# Side-chain swaps in a minibinder against a MarR-type protein

The target was an HTH marR-type domain-containing protein from Bacillota: MKIWHMWKGTFHTIFGRVVKEMSDHTGLSESDFGILDRLILLGEGKLRQQELADSMDWDKSRLSHHLKRMEKRELVVRNPLDTDRGVQVEITSEGKLALDNARPFLFKAIRKHFFEQLTDQDIEVITKLAERTKEDL

The starting design was a 73-residue minibinder: SYDFAEEPIFMAMSKAAEFAVADTLEDQIELLEQAIGLLDNFPDKENRQVQILAAVLRVMLALVKQEYEEENS

The site was largely helical and rich in aromatic side chains, including target W4, W7, F11, F15, F114 and F115, alongside charged residues such as D37 and R103. The binder met it mainly through helices 1 and 3. All structures and outcomes here were computed, and none was checked by experiment.

Each trial was compared with the parent, meaning the best design up to that point. Swap positions always refer to the binder.

## Trial 1: I to T at position 52

Binder I52, in helix 3, rested against target F115 and I123. Swapping it for threonine left predicted affinity about the same. The smaller side chain kept both contacts, perhaps because it shares isoleucine's branched shape.

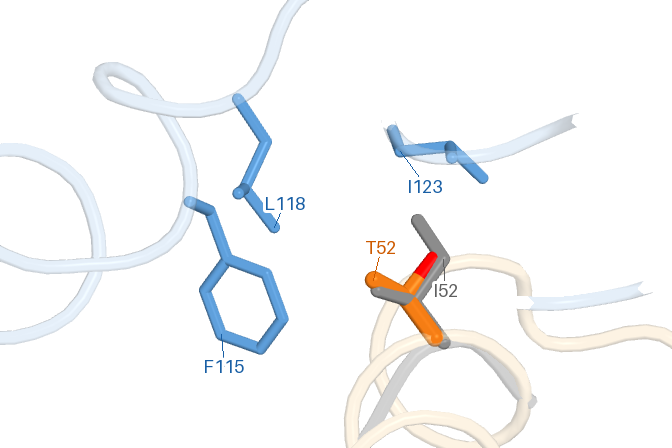
I to T at position 52, with the old side chain gray, the new one orange, and target F115, L118 and I123 blue. Only one of the repeated predictions is pictured each time, with dashes for its possible hydrogen bonds; the text counts only contacts that most of the models share.

## Trial 2: A to M at position 16

In helix 1, binder A16 touched target F11. The methionine variant was predicted to bind about as well as the parent. Its extra length reached no partner beyond F11.

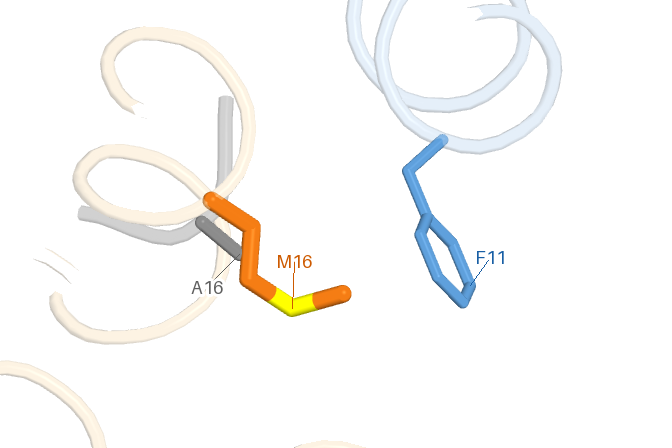
A to M at position 16, beside target F11.

## Trial 3: E to I at position 6, M to L at 11, V to K at 56

Binder E6 and M11, in helix 1, touched target F107 and L41 respectively, while V56 in helix 3 met target F11 and I126. Predicted affinity was far lower after these swaps. I6 added target L106, L11 moved to target R38, and K56 lay among target W7, F11 and F114. Burying a charge was plausibly costly, though that swap was not tested alone.

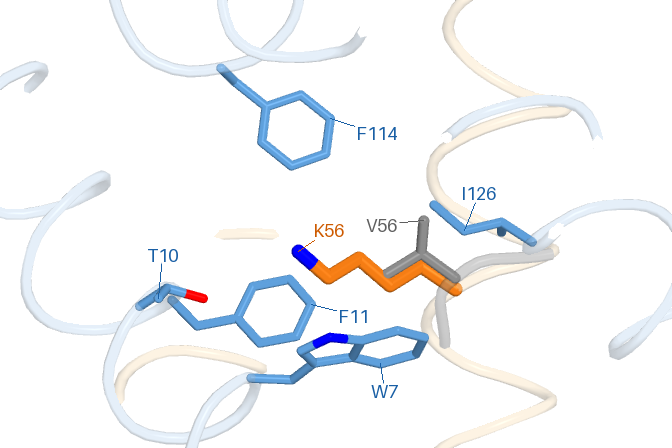
V to K at position 56, with target W7, F11, F114 and I126.

## Trial 4: M to K at position 13

Binder M13, in helix 1, nestled among target F15, I110 and F114. With lysine there, the design was predicted to bind far more weakly and could not be placed reliably on the target. This greasy pocket probably offered a charge nothing to replace the water it would shed.

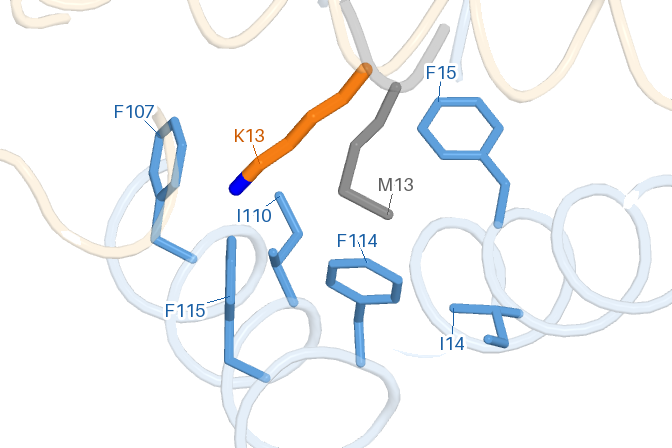
M to K at position 13, overlaid on the parent's pose near target F15, I110 and F114.

## Trial 5: V to L at position 59

Binder V59, in helix 3, contacted target L129 and A130. Leucine made little difference to predicted affinity. It kept only L129, and binder M60 lost target F11, suggesting some tolerance in the packing here.

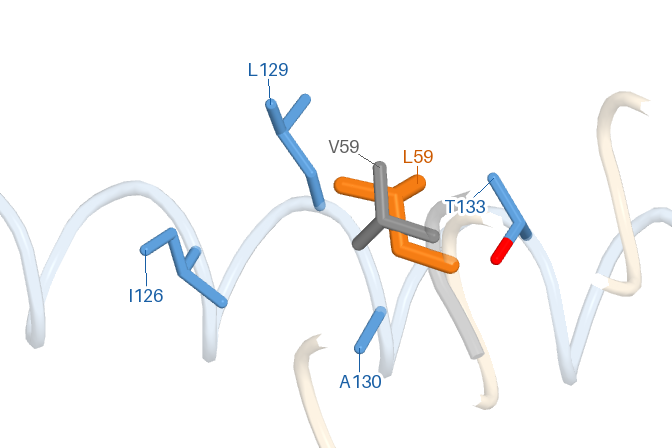
V to L at position 59, with target I126, L129, A130 and T133.

## Trial 6: M to W at position 13, A to Y at 22, M to Q at 60

Binder M13 occupied its hydrophobic pocket, loop residue A22 grazed target K8, and M60 in helix 3 lay against target W7 and F11. The variant was predicted to bind much worse. W13 traded target F15 for F11 and I14, Y22 brushed target D57, and Q60 sat against target W4, W7 and F11. An oversized ring at 13 or a polar amide among aromatics at 60 could have been responsible.

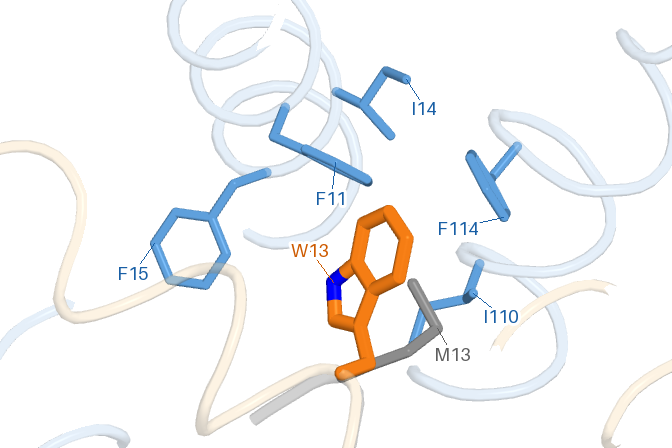
M to W at position 13, with the parent overlaid on the new pose near target F11, I14, F15, I110 and F114.

## Trial 7: F to E at position 4, L to R at 57, E to Q at 67

Binder F4 had no lasting target contact. In helix 3, L57 touched target F11, and E67 hydrogen-bonded to target W4 and H5. Together the swaps gave lower predicted affinity. E4 found no partner, R57 only skimmed F11, and Q67 touched W4 without either hydrogen bond. Poorer hydrophobic cover for F11 was one possible cause.

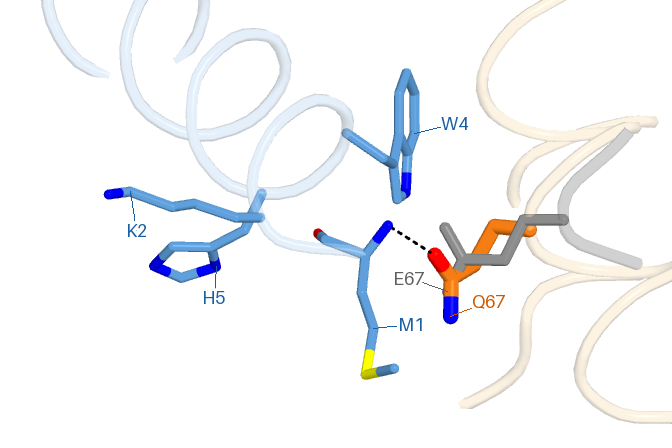
E to Q at position 67, with target M1, K2, W4 and H5.

## Trial 8: I to K at position 52, A to I at 55, L to Y at 63

Along binder helix 3, I52 met target F115 and I123, A55 grazed target I126, T127 and A130, and L63 touched target W4. This combination was predicted to bind far more weakly. K52 gained a salt bridge to target D120, I55 reached target I123, and Y63 added target T133. However, binder V56, V59 and A62 each lost a partner, so the added bulk may have unsettled the helix.

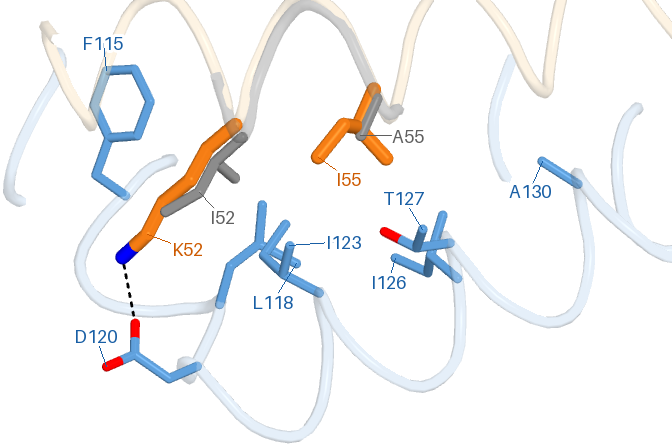
I to K at position 52 and A to I at 55, with target F115, D120, I123 and I126.

## Trial 9: E to H at position 67

Binder E67 leaned on target W4 and hydrogen-bonded to it and to H5. Predicted affinity held steady with histidine, which kept only the W4 packing. Those hydrogen bonds thus seemed dispensable, making their loss a less likely explanation for trial 7.

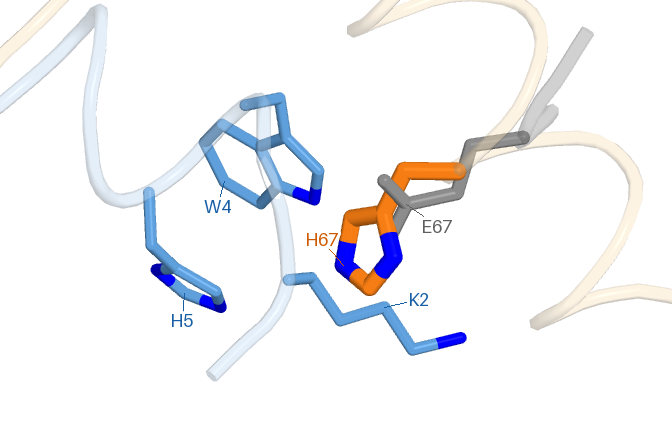
E to H at position 67, with target K2, W4 and H5.

## Trial 10: M to K at position 13, I to Y at 52, L to Y at 53

Between them, binder M13, I52 and L53 covered target F15, I110, F114, F115 and I123. The swaps left predicted affinity far lower, and no dependable arrangement of the complex emerged. K13 alone had done the same, so little could be inferred about the tyrosines.

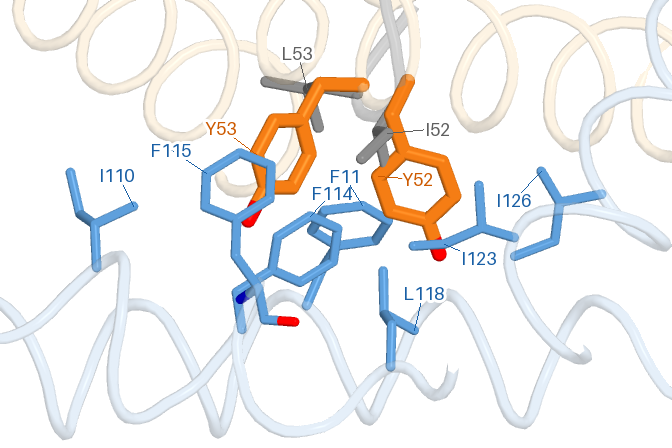
I to Y at position 52 and L to Y at 53, overlaid on the parent's pose near target F114, F115 and I123.

## Trial 11: Y to E at position 2

Y2, in the binder's opening loop, touched target I40. The glutamate variant was predicted to bind much like the parent. E2 had no stable partner and binder M11 lost target L41, so these contacts apparently mattered little.

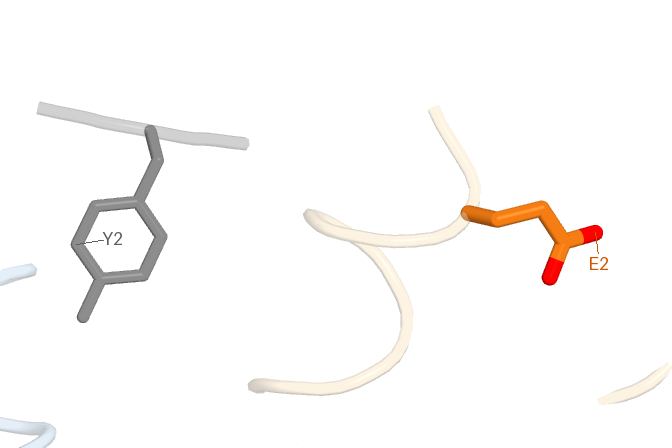
Y to E at position 2, with the parent overlaid on the new pose and no target residue near enough to draw.

## Trial 12: A to N at position 17

Binder A17, in helix 1, touched only target F15. With asparagine, the design was predicted to bind far more tightly, and it became the parent. N17 lay against target F11, H12 and F15 and hydrogen-bonded to H12. Elsewhere, binder Q28 replaced E67 in hydrogen-bonding to target W4. Asparagine probably filled space that alanine had left open while giving the histidine a polar partner.

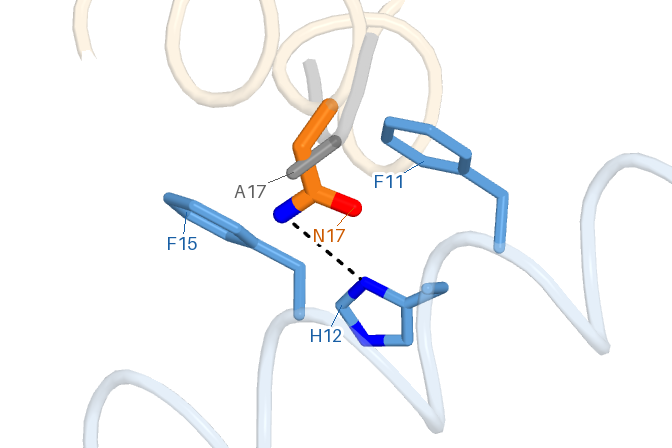
A to N at position 17, with target F11, H12 and F15.

## Trial 13: Q to E at position 49

Binder Q49, in helix 3, rested on target F115. Predicted affinity was lower with glutamate, even though E49 kept F115 and formed a salt bridge with target R111. Binder N17 lost its packing against target H12, and Q28 its hydrogen bond to target W4, but these distant shifts did not clearly explain the result.

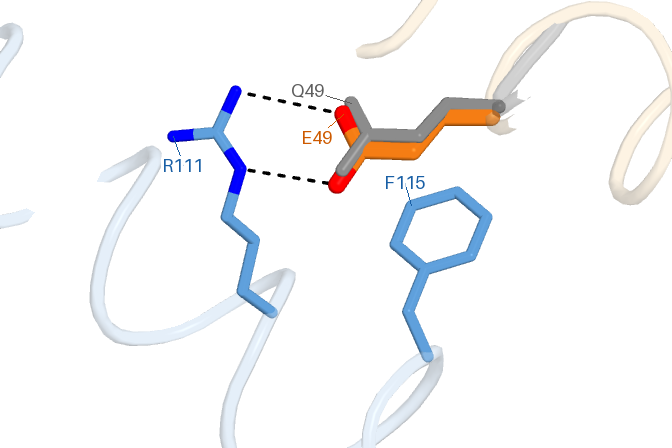
Q to E at position 49, with target R111 and F115.

## Trial 14: E to Q at position 7, N to G at 17, R to W at 48

Binder E7, in helix 1, formed a salt bridge with target R103 but sat near the like-charged target D37. N17 engaged target F11, H12 and F15, and R48 grazed target I123. The variant was predicted to bind much worse. Q7 touched target L41, G17 scarcely reached F15, and W48 had no steady partner. Given trial 12, removing the asparagine was the likeliest cause, especially as glycine tends to destabilize helices.

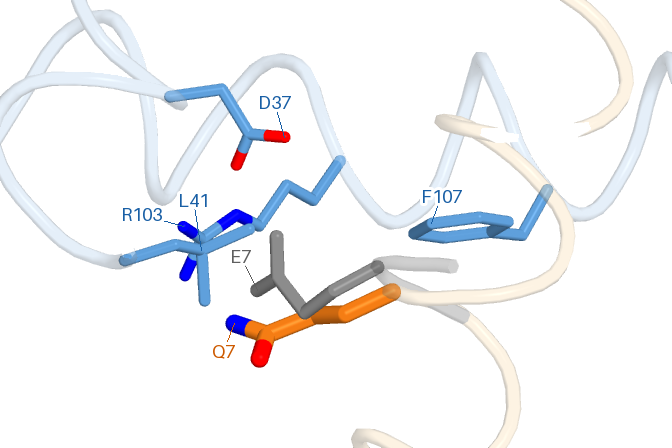
E to Q at position 7, with target D37, L41, R103 and F107.

## Trial 15: E to S at position 7, F to T at 19

Binder E7 faced target D37 and R103, while F19, farther along helix 1, touched target W4, K8 and F11. This variant was predicted to bind better, and both swaps were carried forward. S7 hydrogen-bonded to both D37 and R103, and T19 kept W4 and K8. A neutral hydroxyl can donate and accept hydrogen bonds, so serine may have suited this mixed-charge spot, although its effect was not separated from threonine's.

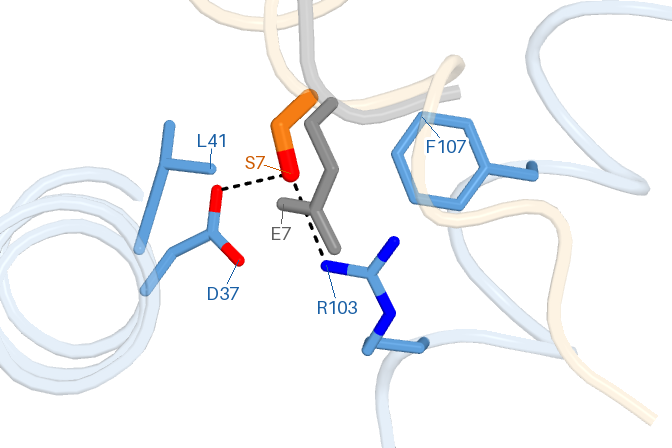
E to S at position 7, with target D37, L41, R103 and F107.

## Trial 16: L to I at position 53, L to I at 63

In the new parent, L53 touched target F114, and L63 met target I3, W4 and W7. Predicted affinity was essentially unchanged. Both isoleucines kept those partners and I53 added target F115, consistent with exchanging side chains of similar size and character.

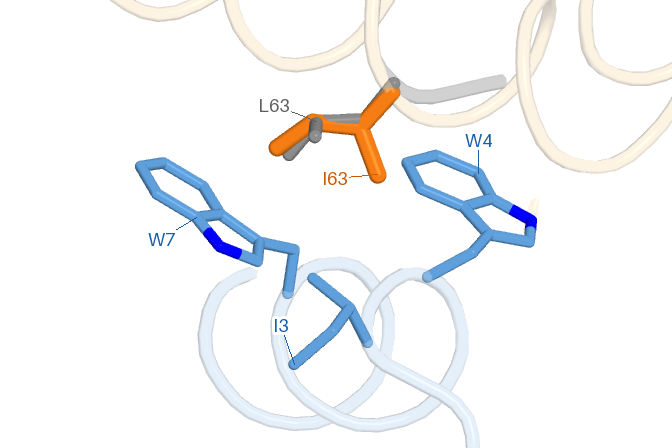
L to I at position 63, with target I3, W4 and W7.

## Trial 17: A to V at position 20, Q to L at 66, E to I at 70

Binder A20, in helix 1, touched target H12, while Q66 and E70 in helix 3 had no lasting partners. The variant was predicted to bind about equally well. V20 still met H12, and the other two stayed unengaged, so the added hydrophobic surface apparently went unused.

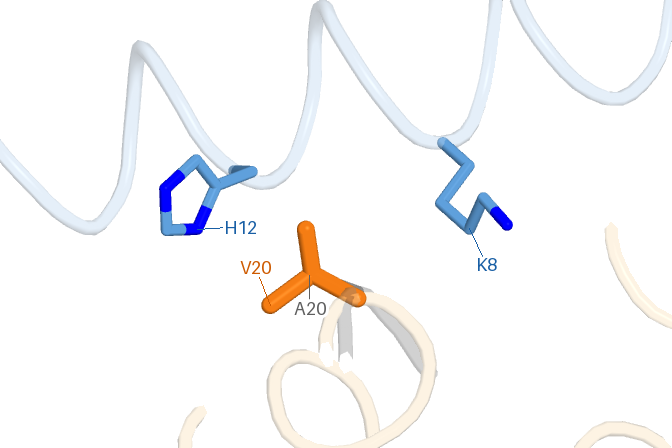
A to V at position 20, with target K8 and H12.

## Trial 18: Q to E at position 49, L to A at 63, E to Q at 67

Binder Q49 touched target F115, L63 met target I3, W4 and W7, and E67 also leaned on W4. Predicted affinity stayed near the parent's. E49 again paired with target R111, A63 kept only W4, and Q67 added a hydrogen bond to target H5. Gains and losses may have cancelled, or each may have been small.

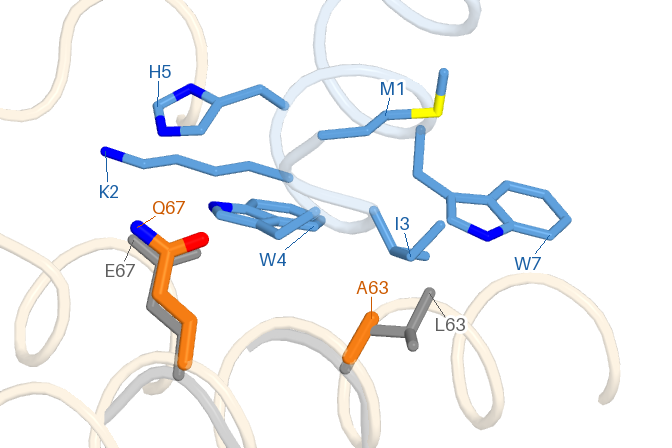
E to Q at position 67 and L to A at 63, with target I3, W4, H5 and W7.

## Trial 19: F to P at position 4, P to I at 8, Q to E at 49

Early in binder helix 1, F4 now touched target L41 and P8 had no steady partner, while Q49 still rested on target F115. Predicted affinity was higher, and all three swaps were kept. P4 and I8 only brushed L41, E49 formed its salt bridge with target R111, and binder Y2 gained target K96 and L99. Since E49 alone had been unfavorable in an earlier parent, the gain may have come from moving proline toward the helix's start, where it is better tolerated. No variant isolated that change.

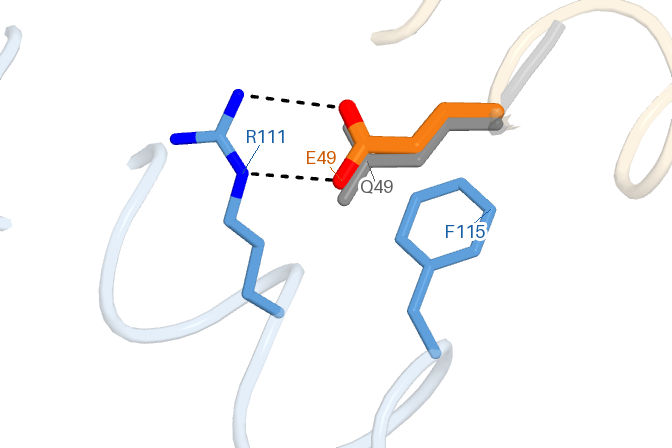
Q to E at position 49, beside target R111 and F115.

## The final design

The best design came from trial 19 and was predicted to bind far more tightly than the start. It carried the new residues P4, S7, I8, N17, T19 and E49.

Final sequence: SYDPAESIIFMAMSKANETAVADTLEDQIELLEQAIGLLDNFPDKENREVQILAAVLRVMLALVKQEYEEENS

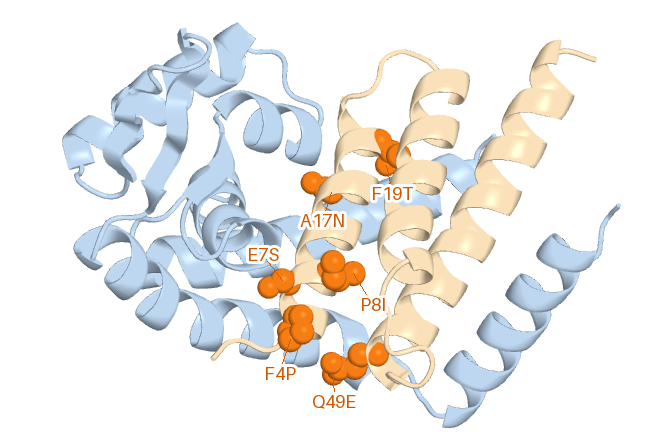
The whole final complex, with the target pale blue, the binder pale orange, and side chains that differ from the start as orange spheres.

## What this target wants from a binder

The predictions favored a hydrophobic core. Binder F10 and M13 covered the region around target F15, F107 and F114, while V56, L57 and M60 met target F114, F11 and W7. Modest swaps were tolerated at binder positions 16, 20, 52, 53, 59 and 63.

Beside that core, they favored compact, neutral hydrogen-bonding side chains. The clearest case was asparagine at 17, facing target H12. Serine at 7, bridging target D37 and R103, had support only together with threonine at 19. Likewise, proline at 4, isoleucine at 8 and glutamate at 49 were favored only as a set.

The clearest thing to avoid was lysine at 13. Combined swaps also cautioned against positive charges at 56 and 57, glycine at 17, and extra bulk at 13 or at 55 and 63 together. A new salt bridge was not by itself a sign of higher predicted affinity.